Researcher: How does a binder cover exposed nonpolar side chains while satisfying the charges of both signs around them? That is the problem at this site on the HigB family toxin from Persicobacter psychrovividus, part of a type II toxin-antitoxin system.

The target is: MVKTRNRIISDKVIREFLLKHPTAKHVFERWLFDAKRGIFKNFDDLQKTFRAPDKAGKNIVFNIGGNKYRLVADIRMTENRAIFYILFVGTHKAYDQIKAEEL

The starting nanobody is: EVQLVESGGGLVQAGGSLRLSCVASGIIIENYVIAWYRQPPGNERDWVATINPDRIRYADSVKGRFTVSRDNAKNTLYLQMNSLEPEDTATYYCWDVWKNIWGQGTLVTVSS

Co-folded model of the target and the binder:
């Protein structure tokens, strides 16, 4: 069993989102798996694991499920681990109603 | 049903202080991402601060003057506003980011 390296804080928002969007389950489970195990020291490292992440001020925006969904996180990256503070999960339509840099 | 209710607004002289409250029902406020926004008369809403379970972030314009705190027993978020200036005049809202629920707002007027 490969040890999880990183911490995901506030992942409850993903579980709540999946209650309303059950067909998204596998893409978010893959995202969680990659986030918990990756080596992320900087933004370039995120780009090696995740397809087309974007910066929004100090926050990072992830495209999940071929642009169907957005996840916004504040990520603290150190030599030893990354900590993902999940700030928002939604459809692309819901994401258009927020300003991710202001979370 | 999720509700957020702001209170504590009023008229204050420049240099003064006010403490705003945001009382939540239908959610446990400690577990959610909540933001304070303000809308000056005739202008767009401006971000003020965001609190999540582990940290608080402030807009540069209020950093050092405004402090967000939480009373989990009362399910209440506070915005302590110090060193107020006329430019802080606005209707202040709290916003549940995850549920996309806004409070009705509380008016703060700062006079010279």
């Amino acid at each position: 069993m490969v040890k999880t390296r990183n911490r995901i804080i506030s992942d409850k928002v993903i579980r709540e989102f999946l209650l309303k969007h059950p067909t998204a389950k596998h893409v978010f489970e893959r995202w969680l798996f990659d986030a918990k195990r990756g080596i992320f020291k900087n933004f370039d490292d995120l780009q090696k694991t995740f397809r087309a992440p974007d910066k929004a001020g100090k926050n990072i925006v992830f495209n999940i499920g071929g642009n169907k969904y957005r996840l916004v996180a504040d990520i603290r990256m150190t030599e030893n681990r990354a900590i993902f503070y999940i700030l928002f999960v939604g459809t692309h339509k819901a994401y258009d109603q927020i300003k991710a840099e202001e979370l | 049903e999720v509700q957020l209710v702001e209170s504590g607004g009023g008229l204050v002289q420049a240099g003064g202080s006010l403490r705003l409250s945001c009382v939540a029902s239908g959610i446990i406020i400690e577990n959610y991402v909540i933001a304070w926004y303000r809308q000056p008369p005739g202008n767009e809403r401006d971000w003020v601060a965001t609190i999540n379970p582990d940290r608080i972030r402030y807009a540069d314009s209020v950093k050092g003057r405004f402090t967000v705190s939480r009373d989990n027993a009362k399910n209440t978020l506070y915005l302590q506003m110090n060193s107020l200036e006329p430019e802080d005049t606005a209707t202040y809202y709290c916003w549940d980011v995850w549920k996309n629920i806004w409070g009705q707002g509380t008016l703060v007027t700062v006079s010279s």

Modeller: All structures and binding effects here are computed, not observed. Numbering runs sequentially along each chain, without an antibody scheme. Each candidate carries replacements in the binder and is compared with the parent, the best design so far.

Researcher: Take W to L at position 95 and W to I at position 98, in CDR3. W95 rests on target I98, while W98 touches target S10 and V13 and hydrogen-bonds to the L87 backbone. Does this strengthen or weaken the complex?

Modeller: It is predicted to weaken it, leaving no reliable pose. The smaller side chains may cover too little surface.

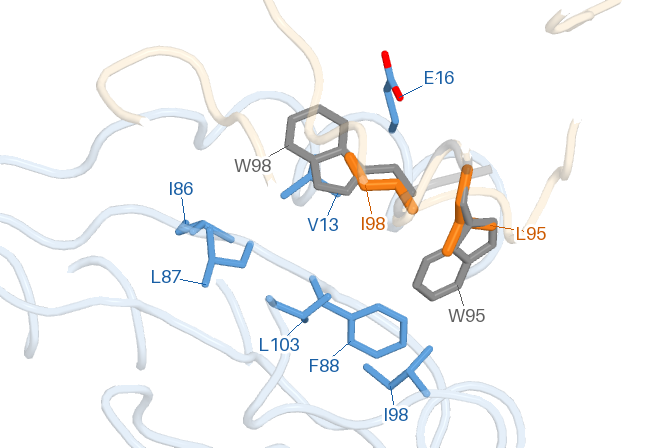
Replacements at 95 and 98 overlaid on the parent's pose near target V13, L87 and I98, with old side chains gray, new ones orange and target residues blue. Here and below, any dashes link polar atoms that lie close in one sampled model; a bond that most other predictions lack is treated as absent in the text.

Researcher: N52 in CDR2 lies against target L87. Does N to F at position 52 strengthen binding?

Modeller: No, predicted binding gets weaker. The pose is uncertain, and the ring may not fit these surroundings.

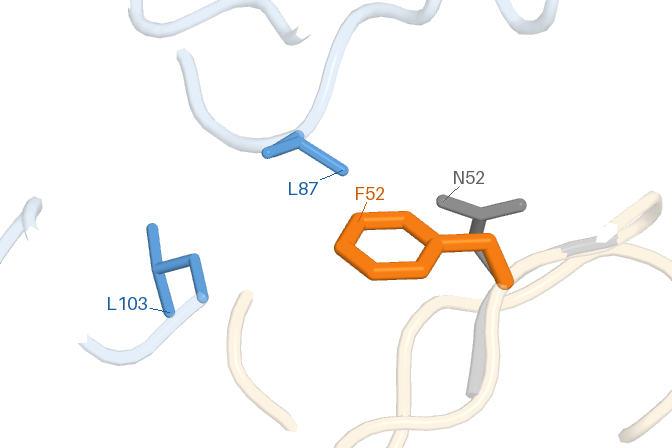
F52 overlaid on the parent's pose near target L87 and L103.

Researcher: With W to M at position 95 alone, changing the contact with target I98, should we expect improvement?

Modeller: No, expect a decline, with no dependable pose. A flexible chain probably substitutes poorly for the broad ring.

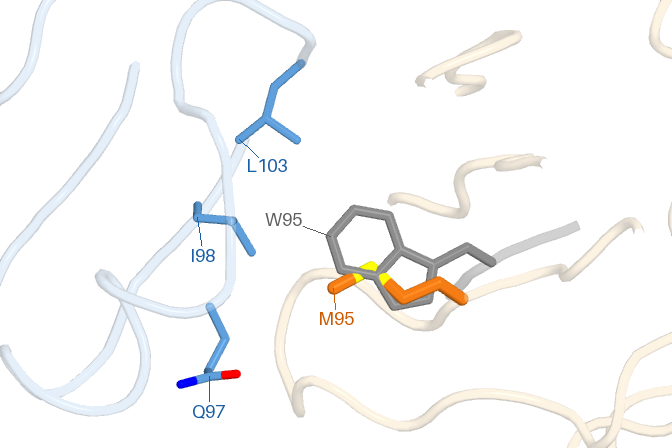
M95 near target I98 and L103.

Researcher: Consider N to K at position 31 and T to A at position 50. N31 in CDR1 grazes target K12; T50 in CDR2 hydrogen-bonds to the target's E102 backbone and touches L103. Is binding preserved?

Modeller: No, it is reduced in the prediction, and the pose is unresolved. Alanine lacks the hydroxyl, and lysine may repel target K12; either could matter.

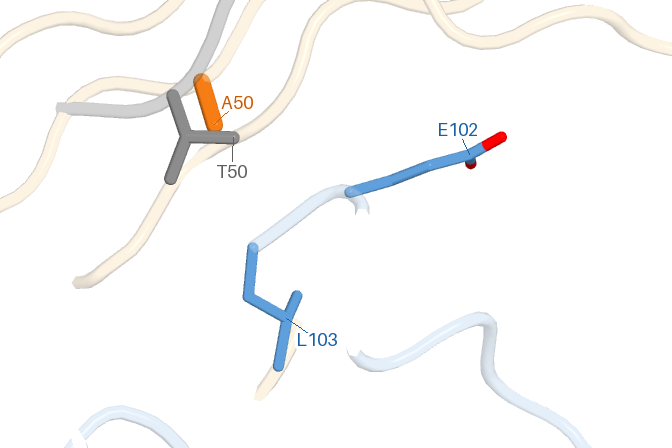
A50 near target E102 and L103.

Researcher: Where does I to L at position 29 with N to D at position 31 land? I29 has no lasting target contact, and N31 just brushes target K12.

Modeller: Above the parent in the prediction, so both carry forward. L29 still makes no lasting contact, and D31 only brushes target K12. Charge attraction is plausible, but the contacts don't explain the gain.

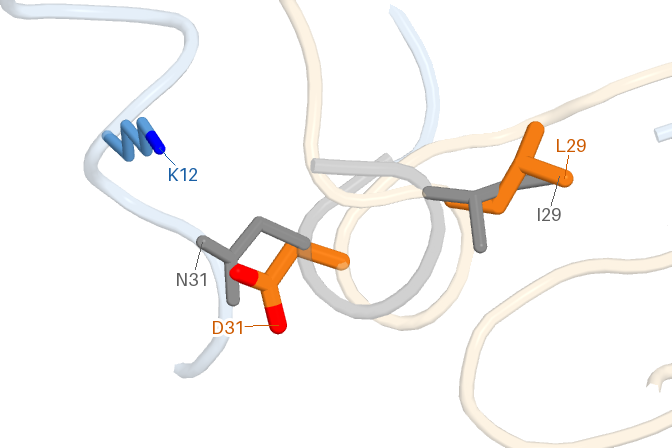
L29 and D31 with target K12.

Researcher: On this parent, does N to F at position 52, beside target L87, strengthen or weaken the complex?

Modeller: It weakens the predicted complex greatly. No trustworthy pose emerges, so this loop may not accommodate the ring as it stands.

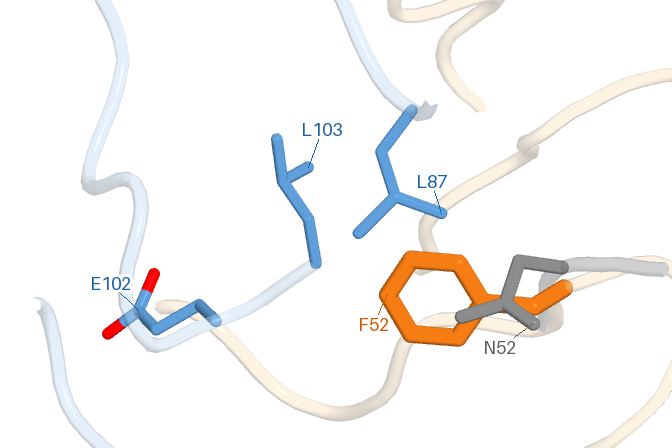
F52 overlaid on the parent's pose near target L87, E102 and L103.

Researcher: W98 contacts target S10, V13 and the L87 backbone. Does W to Y at position 98 strengthen binding?

Modeller: No, computed binding weakens and the placement is doubtful. Being aromatic seems insufficient; the indole's shape and NH donor may both count.

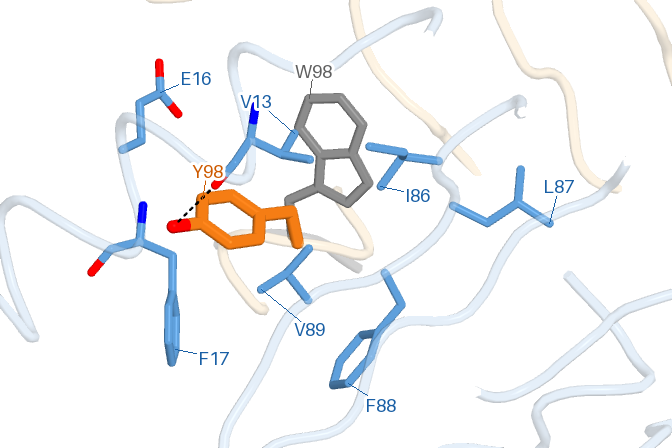
Y98 near target V13, E16 and L87.

Researcher: Take D to Q at position 31 and Y to N at position 32. D31 skims target K12, while Y32 leans on it and hydrogen-bonds to target E16. Should we expect improvement?

Modeller: No, expect a decline. Q31 hydrogen-bonds to target K12 and binder R55 gains contact with target R76, but N32 holds nothing steadily. Losing the tyrosine's reach probably outweighs those gains.

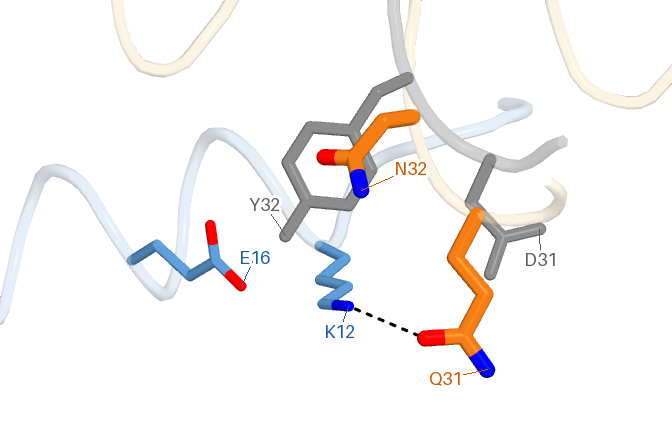
Q31 and N32 with target K12 and E16.

Researcher: Is binding preserved with W to S at position 98 and K to Y at position 99? W98 meets target S10, V13 and L87, and K99 forms a salt bridge with target E16.

Modeller: No, predicted binding falls sharply, without a credible pose. Removing a large ring and a charge pair together probably strips CDR3 of its grip.

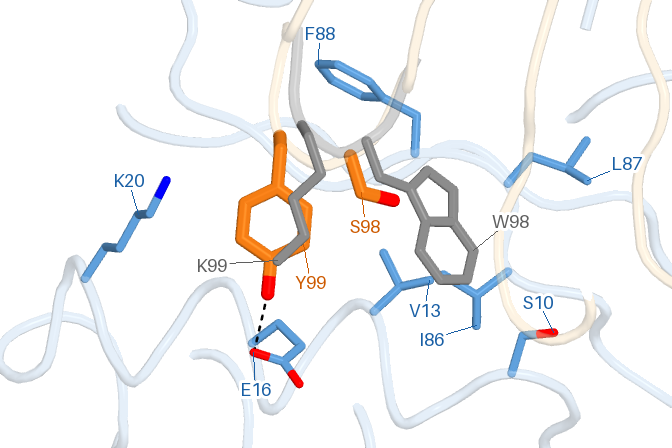
S98 and Y99 near target V13, E16 and L87.

Researcher: Where does D to W at position 31 with R to V at position 57 land? D31 is at the edge of target K12, and R57 in CDR2 hydrogen-bonds to the target backbone at E101 and L103.

Modeller: Far below the parent, with no settled pose predicted. Valine cannot supply arginine's hydrogen bonds, though the bulk at 31 could also hurt.

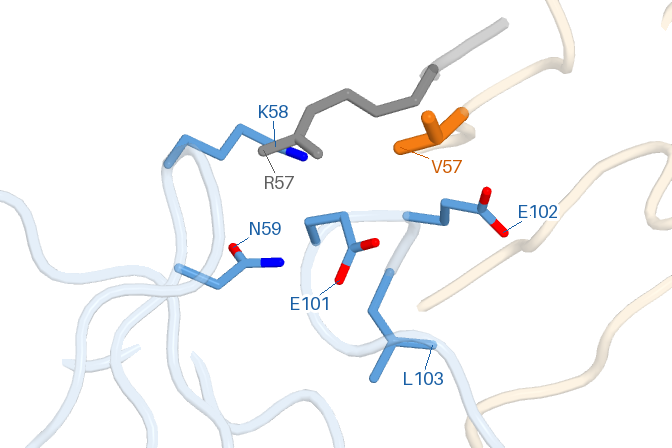
V57 overlaid near target E101 and L103.

Researcher: Consider E to R at position 30 and D to N at position 54. E30 has no regular target contact, and D54 rests on target Y85. Does this strengthen or weaken the complex?

Modeller: It strengthens the modelled complex and becomes the parent. R30 makes no regular contact either. N54 touches target Y85 and hydrogen-bonds to target D74, which gains a salt bridge with binder R57 but loses packing with binder R55. Removing acids may ease repulsion from target D74, though neither replacement is isolated.

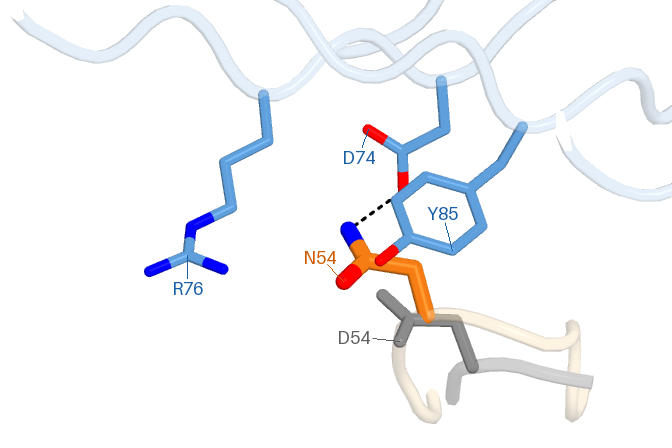
N54 near target D74, R76 and Y85.

Researcher: N54 contacts target D74 and Y85; R55 pairs with target D74 but sits near target K58, a like charge. Does N to R at position 54 with R to N at position 55 strengthen binding?

Modeller: No, predicted binding stays about the same, and the parent stands. R54 takes the salt bridge and N55 the hydrogen bond, so target D74 apparently accepts either arrangement. Binder W98 gains packing on target L87, while binder W47 loses its bond to the target's E102 backbone.

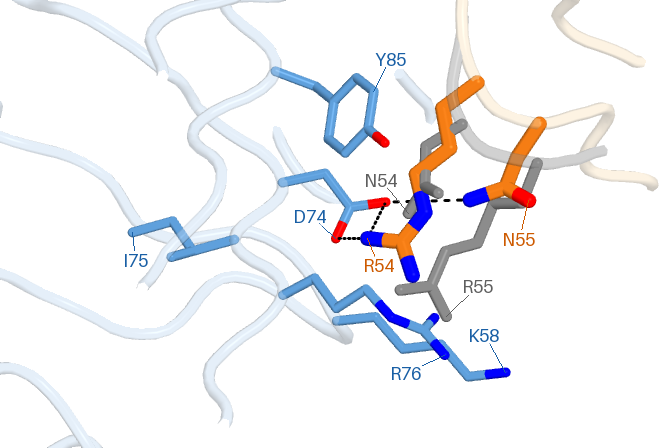
R54 and N55 near target K58, D74 and Y85.

Researcher: V33 in CDR1 sits against target L87. With V to N at position 33, should we expect improvement?

Modeller: No, expect a steep decline and an uncertain pose. An amide against leucine likely gives up water without finding a partner.

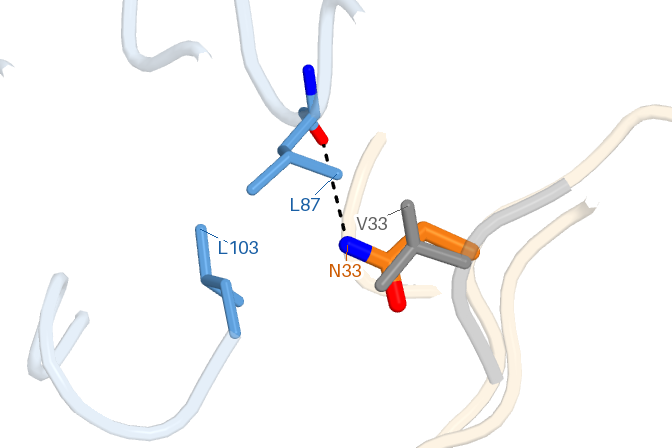
N33 near target L87 and L103.

Researcher: Is binding preserved with N to F at position 52 on the current parent, where N52 still touches target L87?

Modeller: Preserved and improved in the prediction, so it carries forward. F52 lies against target I9 and Y85. Binder R55 gains contacts with target N59 and D74, while binder N54 and R57 each lose a hydrogen bond. Since this replacement's last decline, only positions 30 and 54 have changed, so they presumably let the ring settle onto this nonpolar patch.

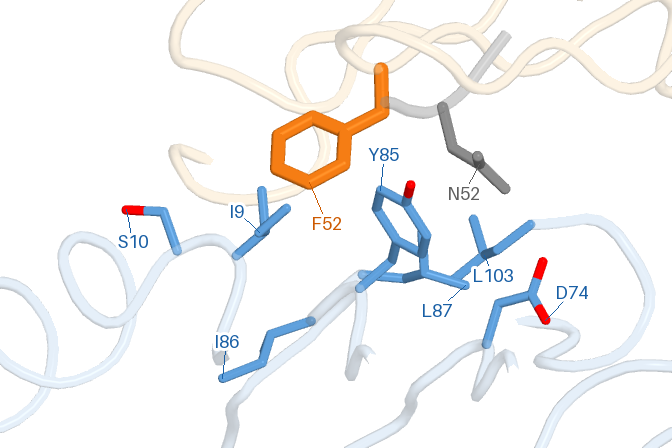
F52 near target I9, Y85 and L87.

Researcher: P53 in CDR2 only grazes target Y85. Where does P to V at position 53 land?

Modeller: Above the parent, as computed, and it is kept. V53 merely brushes target I9, while binder W98 gains packing on target L87. Releasing proline's backbone constraint may improve the fit indirectly.

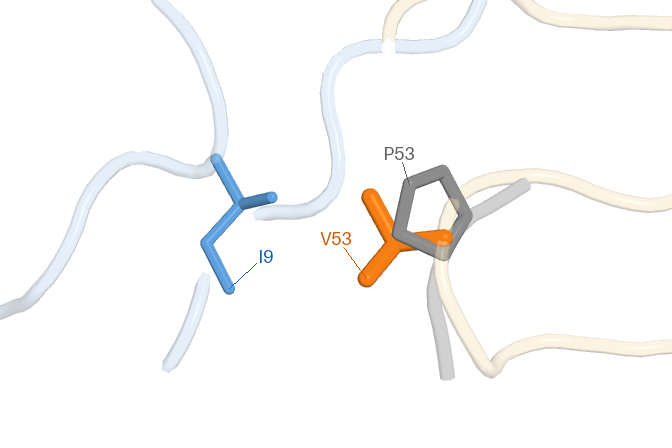
V53 near target I9.

Researcher: Take V to T at position 53 and R to L at position 55. V53 skims target I9. R55 pairs with target D74, touches Y85 and L87, and hydrogen-bonds to N59 and the L103 backbone, though target R76 is close. Does this strengthen or weaken the complex?

Modeller: It is predicted to weaken it. T53 brushes target I9 and Y85. L55 touches target D74 and Y85 without polar bonds, and binder D31 loses a salt bridge with target K12. Leaving target D74 beside a nonpolar group probably costs the most.

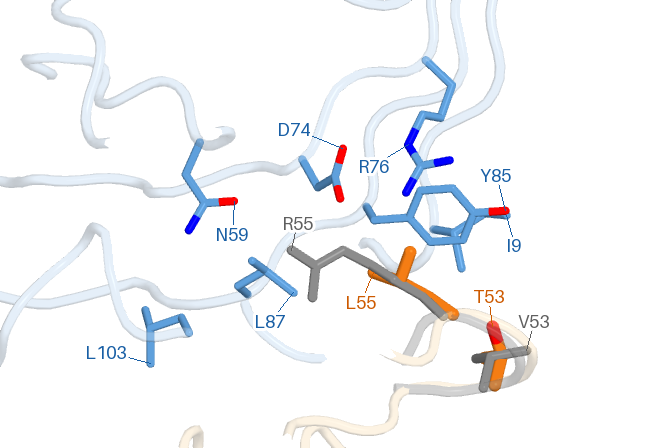
T53 and L55 near target I9, D74 and Y85.

Researcher: Does D to H at position 31 with R to M at position 57 strengthen binding? D31 pairs with target K12, and R57 bonds to the target backbone at E101 and L103.

Modeller: No, predicted binding is much weaker, with no reliable pose. Losing the acid, the arginine's donors or both could explain it.

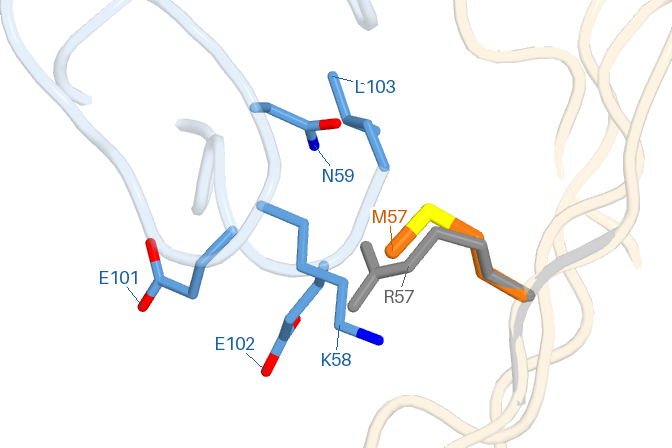
M57 overlaid on the parent's pose near target E101 and L103.

Researcher: Which design is best overall?

Modeller: The one carrying L29, R30, D31, F52, V53 and N54. It is predicted to be far better than the start, with a confidently modelled interface.

Its sequence is: EVQLVESGGGLVQAGGSLRLSCVASGIILRDYVIAWYRQPPGNERDWVATIFVNRIRYADSVKGRFTVSRDNAKNTLYLQMNSLEPEDTATYYCWDVWKNIWGQGTLVTVSS

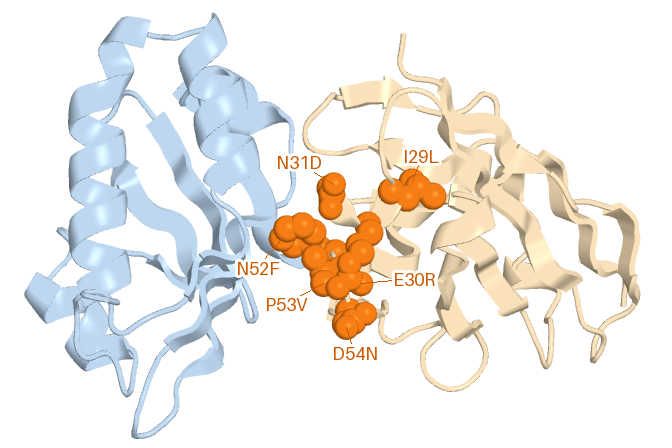
The final complex, with the target pale blue, the binder pale orange and changed side chains as orange spheres.

Researcher: What does this target want from a binder?

Modeller: The predictions favor nonpolar cover: binder V33 on target L87, V97 on target L103, and tryptophans at 95 and 98 against target I98 and V13 respectively. Phenylalanine at 52 suits target I9 and Y85, but only once R30 and N54 are present.

Around that, they favor matched polar groups: binder D31 for target K12, Y32 for target E16, an arginine at 55 or 54 for target D74, and R57 for the target's C-terminal backbone. Binder Y37, W47 and T50 hold target E102. Several of these preferences rest on paired replacements or contacts alone.

They argue against shrinking either CDR3 tryptophan, putting an amide at 33, or trading the CDR2 arginines for nonpolar side chains.